# Fitting a minibinder to a Conexibacter thioesterase superfamily protein

The surface we are looking at is an exposed strand with a helical stretch beside it. It belongs to a thioesterase superfamily protein from Conexibacter, or possibly one domain of it. Our 71-residue minibinder covers both features, strand against strand and helix against helix.

Here is the target: MTAGPNGPLRQTLQLRLNDFDVLGHLNQAVYHELLEQGRIALLASASADSNAYVLARVELDYRSEVPVPTPEVTVETGVERVGRSSVRLAQRVLRPDGTLAAEGAAVLVGWDAAERRSRPLSDAEREGLSARLSQAAA

And here is the starting binder: QRLFTTRQIKRVVKFVQKYLSSLDVEPGRGRIRLEISPDNLTVYVEYENGNMEFIFDEKGDLVRAVRRELQ

Predicted starting complex, target first:
């Protein structure tokens, strides 16, 4: 049965002093760790095992700096499209005041570790991910 | 052949940031795109006056860097 949420999943993640560079801005490399946490949480919410996917593409626009001290950010992750062997996720990083720090997308590909190649998504995977498609309604 | 982990991606992005800084390219705002395959990680960076493409092999070592100016 479905009724699950259809909008993006939000996750608040704490930042540490070492996450900032010498200029006092959140290190651009750290964004990728934060985004990974969001993808893991989204997959778990769809009953999908993140270990059964590989990351094939990341597109990220850095929109504004996150200055030290900022104690946390919010990562939003939603399903934009479910393909035959892949899923495209839309992701955003927000500062506590709601300002957009970064936005972009990630493509995960179903992975067959034994065959070392992509695999079609199962019906169960497709159903779980499709329940998370964006709610960009009119 | 192994796909890149997030730890490896972080290291690659930090390398790219340092590389761009050595060329006086402003870090911060911009666009980054990562293409990941079993054999390599390609990083595209777009900035004010150009772009760069970096190719890292499966061990995470830089194989090639190409800079293009938009003059």
């Amino acid at each position: 049965m479905t009724a699950g949420p259809n909008g993006p999943l939000r996750q608040t993640l704490q930042l540490r002093l070492n996450d900032f560079d010498v200029l006092g801005h959140l290190n651009q490399a750290v964004y990728h760790e934060l985004l990974e946490q969001g993808r893991i949480a989204l997959l778990a919410s769809a009953s999908a095992d993140s270990n059964a996917y590989v990351l094939a593409r990341v597109e990220l626009d850095y929109r504004s700096e996150v200055p030290v001290p900022t104690p946390e950010v919010t990562v939003e992750t939603g399903v934009e499209r479910v393909g035959r062997s892949s899923v495209r996720l839309a992701q955003r990083v927000l500062r506590p005041d709601g300002t957009l720090a970064a936005e972009g997308a990630a493509v995960l590909v179903g992975w067959d570790a034994a065959e070392r190649r992509s695999r079609p998504l199962s019906d169960a995977e497709r159903e779980g991910l499709s329940a998370r498609l964006s709610q960009a309604a009119a | 052949q192994r796909l890149f982990t997030t730890r490896q991606i972080k290291r690659v992005v930090k390398f790219v940031q340092k590389y761009l800084s050595s060329l006086d390219v402003e870090p911060g705002r911009g666009r980054i795109r990562l293409e990941i395959s079993p054999d390599n990680l390609t990083v595209y960076v777009e900035y004010e006056n150009g772009n760069m493409e970096f190719i890292f092999d499966e061990k995470g070592d830089l194989v090639r860097a190409v800079r293009r100016e938009l003059q």

The binder's first helix lies over target residues Q28 to E36, while its first strand makes backbone hydrogen bonds with the target's A56, V58, L60 and Y62. However believable they look, all structures and binding effects here are computed, not measured. We compare each candidate with the working design, the best so far.

## 1. Q17→M

We begin in the binder's helix, where Q17 rests against the target's Q28. With methionine there, the candidate ranks about level. The new side chain touches the same neighbor and no other, so a greasier chain alone seems to add little. We keep glutamine.

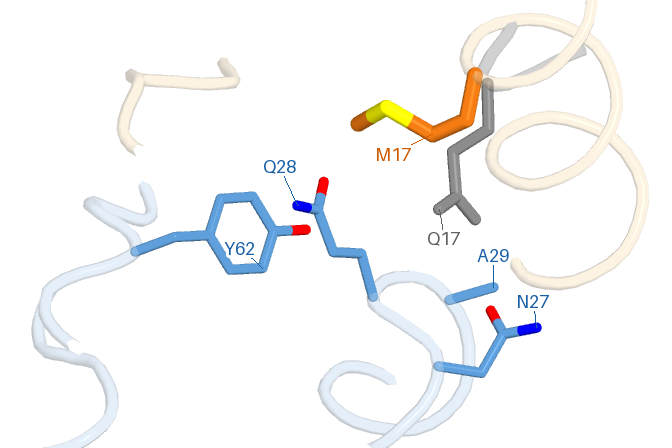
Q17→M near target Q28 and Y62, with the old side chain gray, the new one orange and target residues blue. The close-ups each come from a single predicted structure, whose polar contacts are dashed; a bond that most other predictions lack is treated as absent in the text.

## 2. K10→R

The binder's K10, also in the helix, touches target A29 and forms a salt bridge with E33. Arginine is predicted to bind worse. It keeps the bridge and lies against both residues, but its positive charge comes close to the target's R16. Repulsion may explain the setback, and lysine stays.

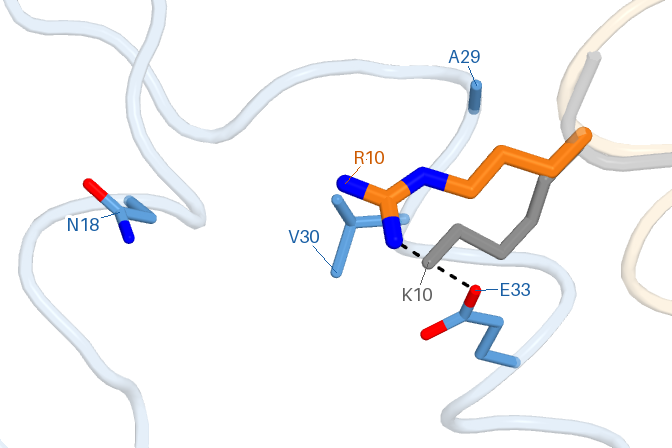
K10→R with target N18, A29, V30 and E33.

## 3. V13→Q

A turn along the helix, binder V13 sits against the target's A29 and H32. Glutamine brings a large predicted loss. The model cannot place this binder with confidence, so we have no new contacts to read. Perhaps a longer, polar side chain is hard to bury between the helices.

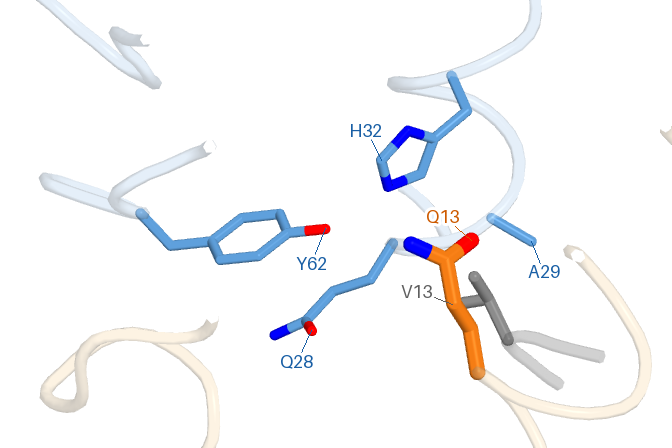
V13→Q with target Q28, A29, H32 and Y62.

## 4. K10→M

This replacement removes the charge from binder K10, which touches target A29 and pairs with E33. The candidate ranks higher. Methionine gives up the salt bridge but lies across A29, V30 and E33. Broader nonpolar contact, with no charge to oppose the target's R16, is probably worth more than the ion pair. M10 enters the working design.

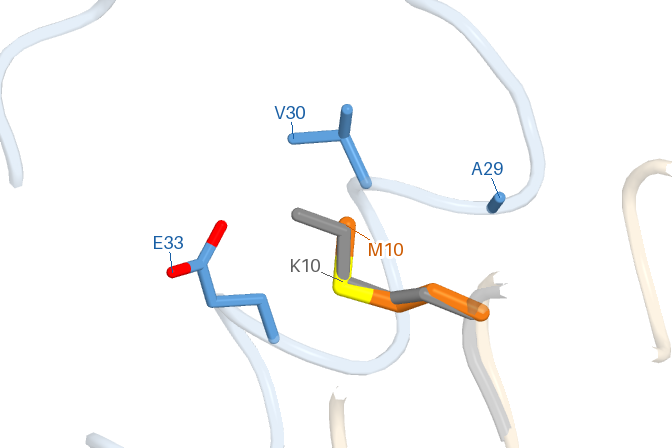
K10→M with target A29, V30 and E33.

## 5. L34→M

Now to the binder's strand, where L34 meets target V58 through both its side chain and a backbone hydrogen bond. Methionine is far inferior by the score. It only grazes V58, and the backbone bond is gone. Leucine's branched shape may help seat the strand in a way a flexible chain cannot.

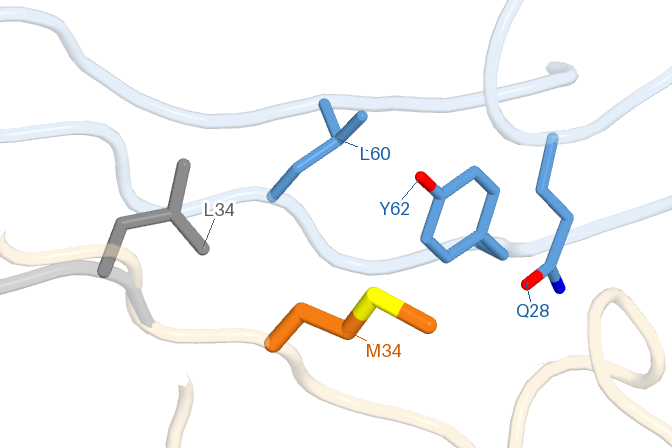
L34→M, with the old binder laid onto the new pose and target Q28, L60 and Y62 drawn.

## 6. V13→M, G28→V and R31→H

Here three replacements come together. Binder V13 touches target A29 and H32, the loop residue G28 brushes Q28 and Y62, and the strand residue R31 forms salt bridges with E59 and D61. The score is essentially unchanged.

M13 keeps valine's partners, V28 finds no lasting contact, and H31 hydrogen-bonds to target D61. Binder L34 trades its side-chain contact with target V58 for H32, and binder I32 slips off L60. Gains and losses could be canceling, and none of the replacements is kept.

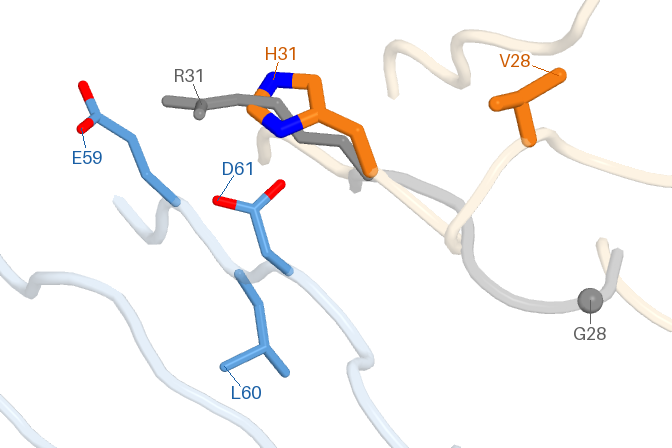
R31→H and G28→V, with target E59, L60 and D61.

## 7. L34→V

Next, valine replaces binder L34, the partner of target V58. This candidate ranks much lower. The backbone bond survives, but the side-chain contact does not. Three other binder contacts also disappear: T6 with target E33, M10 with V30, and I32 with L60. Valine generally suits strands, but here it may be too short to support the surrounding fit.

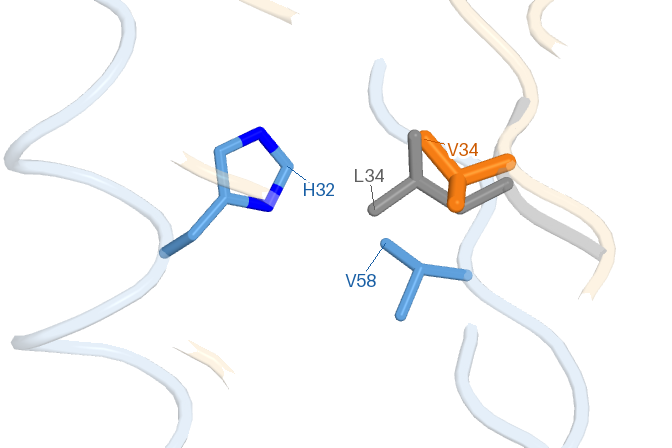
L34→V with target H32 and V58.

## 8. I32→G

Binder I32 bonds to the backbone of target L60 and nestles against L60 and Y62. With glycine, the design is predicted to bind far worse. Only faint contact with L60, D61 and Y62 remains. Binder V13 picks up target Q28, but M10 loses V30 and L34 loses its side-chain contact with V58. Glycine likely leaves a hole and loosens the strand.

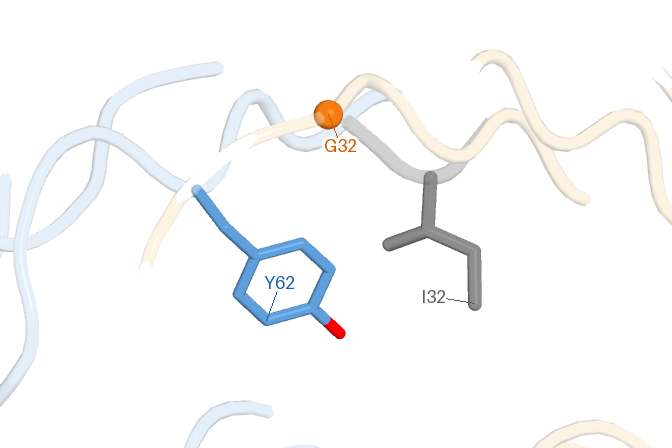
I32→G, with the old binder laid onto the new pose and target Y62 drawn.

## 9. L34→K

What about lysine in place of binder L34, beside target V58? The predicted loss is large, and no reliable arrangement of the complex emerges. Burying a charge could be costly, although uncharged methionine and valine also fare badly, so shape probably matters too. Leucine remains.

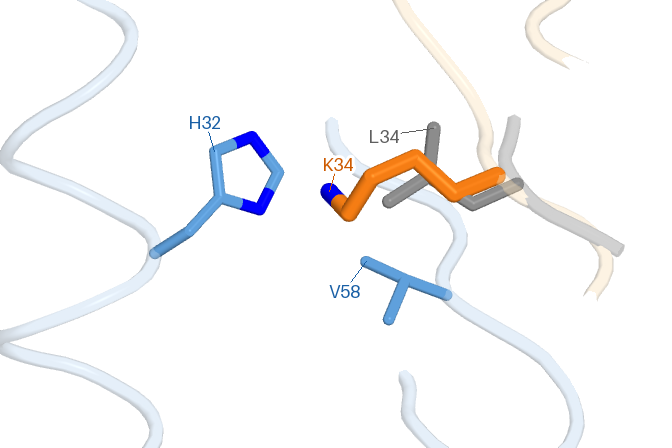
L34→K, with the variant laid onto the earlier design's pose and target H32 and V58 drawn.

## 10. V13→Q

We return to glutamine at binder V13, against target A29 and H32, now with M10 present. The candidate ranks far lower, and its placement is again uncertain. Methionine one turn away apparently does not make this spot hospitable to a polar amide.

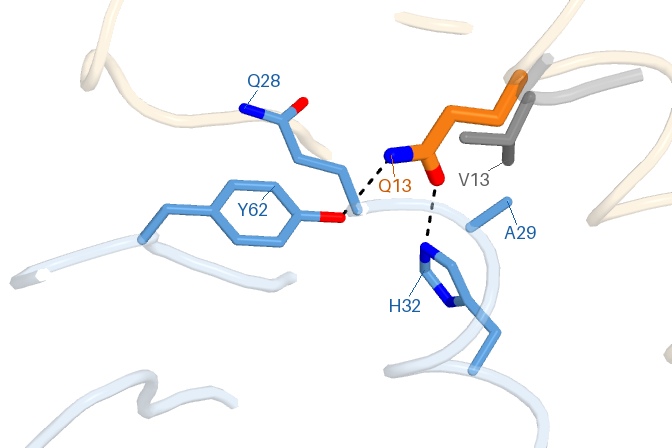
V13→Q with target Q28, A29, H32 and Y62.

## 11. I9→V

Binder I9 leans on the target's H32 from the helix, and valine shortens it by one carbon. The result is inferior by the score. V9 still reaches H32, but neighboring M10 loses target V30. The extra carbon may help position the helix, and we keep isoleucine.

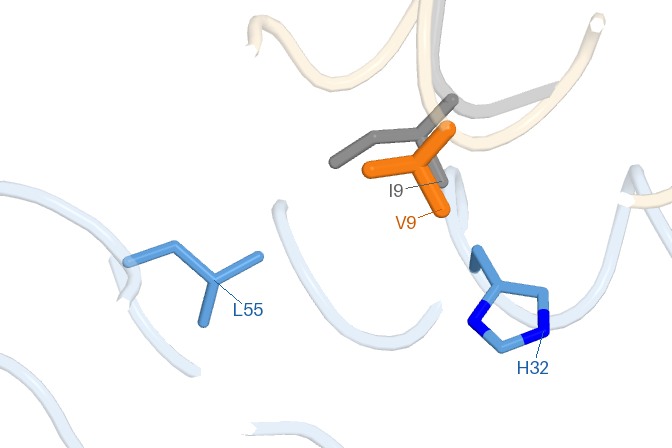
I9→V with target H32 and L55.

## 12. Q17→F

In the working design, binder Q17 touches and hydrogen-bonds to target Q28. Phenylalanine is predicted to bind better. It cannot make that bond, but its ring contacts both Q28 and Y62, linking the target's helix and strand. Binder V13 also gains Q28, while L34's side chain leaves V58. Methionine did not reach Y62, which suggests that the broad aromatic ring makes the difference. We carry F17 forward.

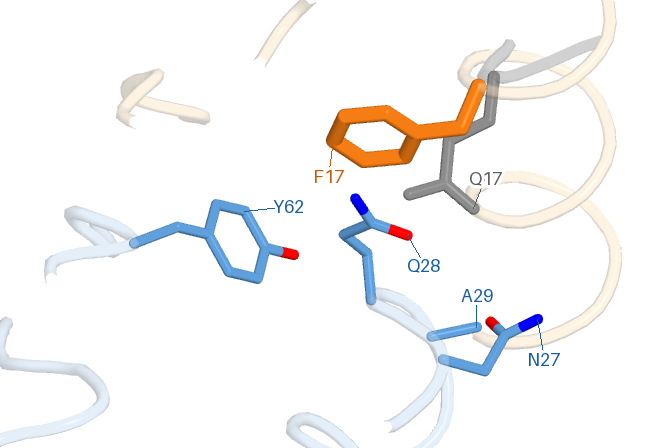
Q17→F with target N27, Q28, A29 and Y62.

## 13. V13→M

Binder V13 now touches target Q28, A29 and H32, and this time methionine replaces it alone. The candidate ranks lower. M13 keeps A29 and H32 but loses Q28. Binder L34 gains contact with target H32 and V58, while I32 loses side-chain contact with L60. The longer chain seems to shift the fit; in candidate 6, the other replacements or the absence of F17 may have hidden the cost. Valine stays.

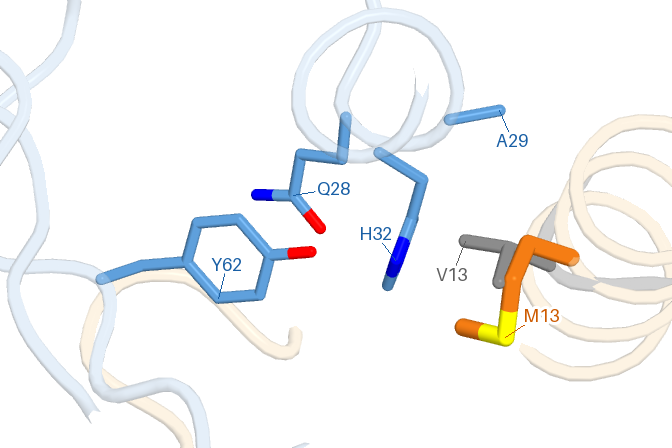
V13→M with target Q28, A29, H32 and Y62.

## 14. K14→I, R31→L and L34→F

In the binder's helix, K14 touches target A29. In its strand, R31 forms a salt bridge with target D61, and L34 bonds to the backbone of V58. Replacing all three gives a large predicted loss, with no trustworthy model of the complex. Position 34 is a suspect, given its history, but we cannot separate its effect from the two lost charges.

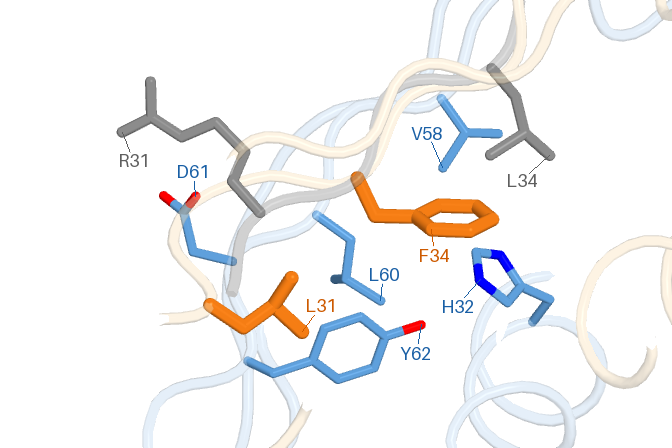
L34→F and R31→L, with the variant laid onto the earlier design's pose and target H32, V58, L60, D61 and Y62 drawn.

## 15. R2→G

Near the binder's N terminus, R2 forms a salt bridge with target E36. With glycine, predicted binding is about the same. The bridge vanishes and G2 just skims target V54. An ion pair on a presumably mobile, exposed end may be worth little. The working design retains R2.

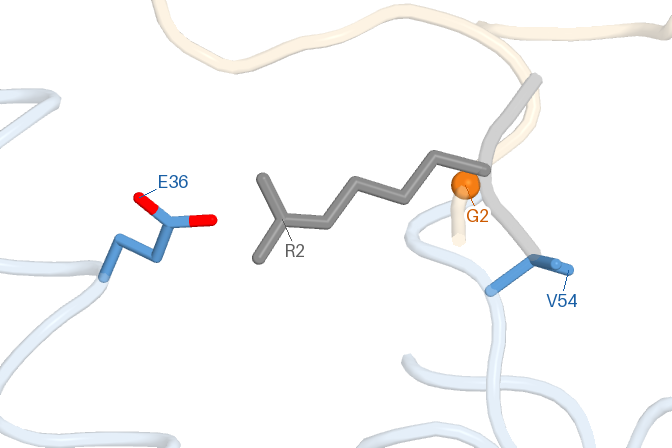
R2→G with target E36 and V54.

## 16. G28→V, G30→T and S37→F

The binder's loop residue G28 lightly touches target Y62 and E65. In its strand, G30 bonds to the backbone of Y62, and S37 has no persistent target contact. Together, the replacements are superior by the score.

V28 now rests on target S64 and E65, T30 keeps the backbone bond, and F37 still has no steady partner. Binder P27 gains contact with target Q28, and R29 adds a backbone bond to Y62. Replacing two glycines may firm up this end of the strand, but no single replacement can take the credit. All three are kept.

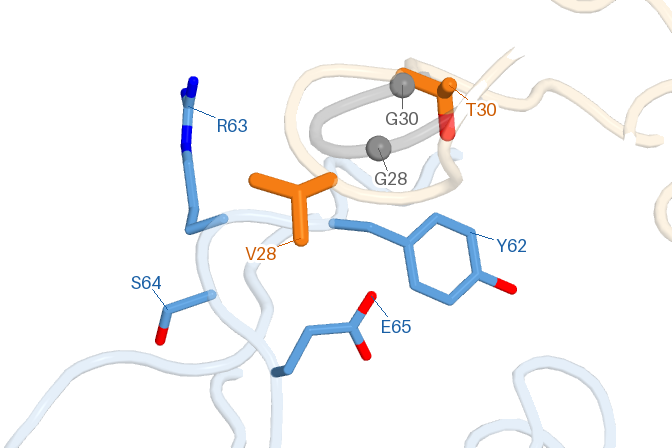
G28→V and G30→T, with target Y62, R63, S64 and E65.

## What this target wants from a binder

The best design carries K10→M, Q17→F, G28→V, G30→T and S37→F. It ranks far higher than the start, and its interface is modeled with confidence.

Its sequence is: QRLFTTRQIMRVVKFVFKYLSSLDVEPVRTRIRLEIFPDNLTVYVEYENGNMEFIFDEKGDLVRAVRRELQ

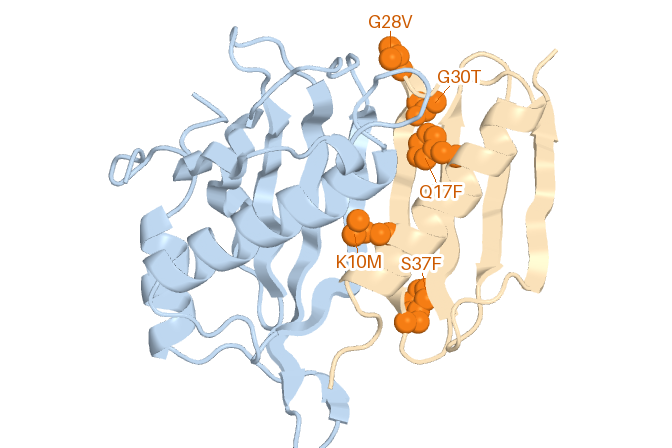
The whole final complex, with the target pale blue, the binder pale orange and side chains that differ from the start as orange spheres.

Against the target's helix, the predictions favor nonpolar side chains of well-matched size: isoleucine at binder position 9 against H32, methionine at 10 across A29, V30 and E33, compact valine at 13, and an aromatic ring at 17 reaching Q28 and Y62.

Along the target's strand, they favor backbone pairing from A56 to Y62, supported by binder I32 and L34. Leucine outranks every alternative tried at 34, although its contact with V58 comes and goes, so the contacts do not fully explain that preference. V28, T30 and F37 are supported only as a group. Binder R31 and E35 pair with target D61 and R57, but neither is tested alone, and the salt bridges from positions 2 and 10 appear dispensable.

The predictions argue against arginine at binder position 10, longer or polar side chains at 13, shortening 9 or 32, and disturbing the leucine at 34.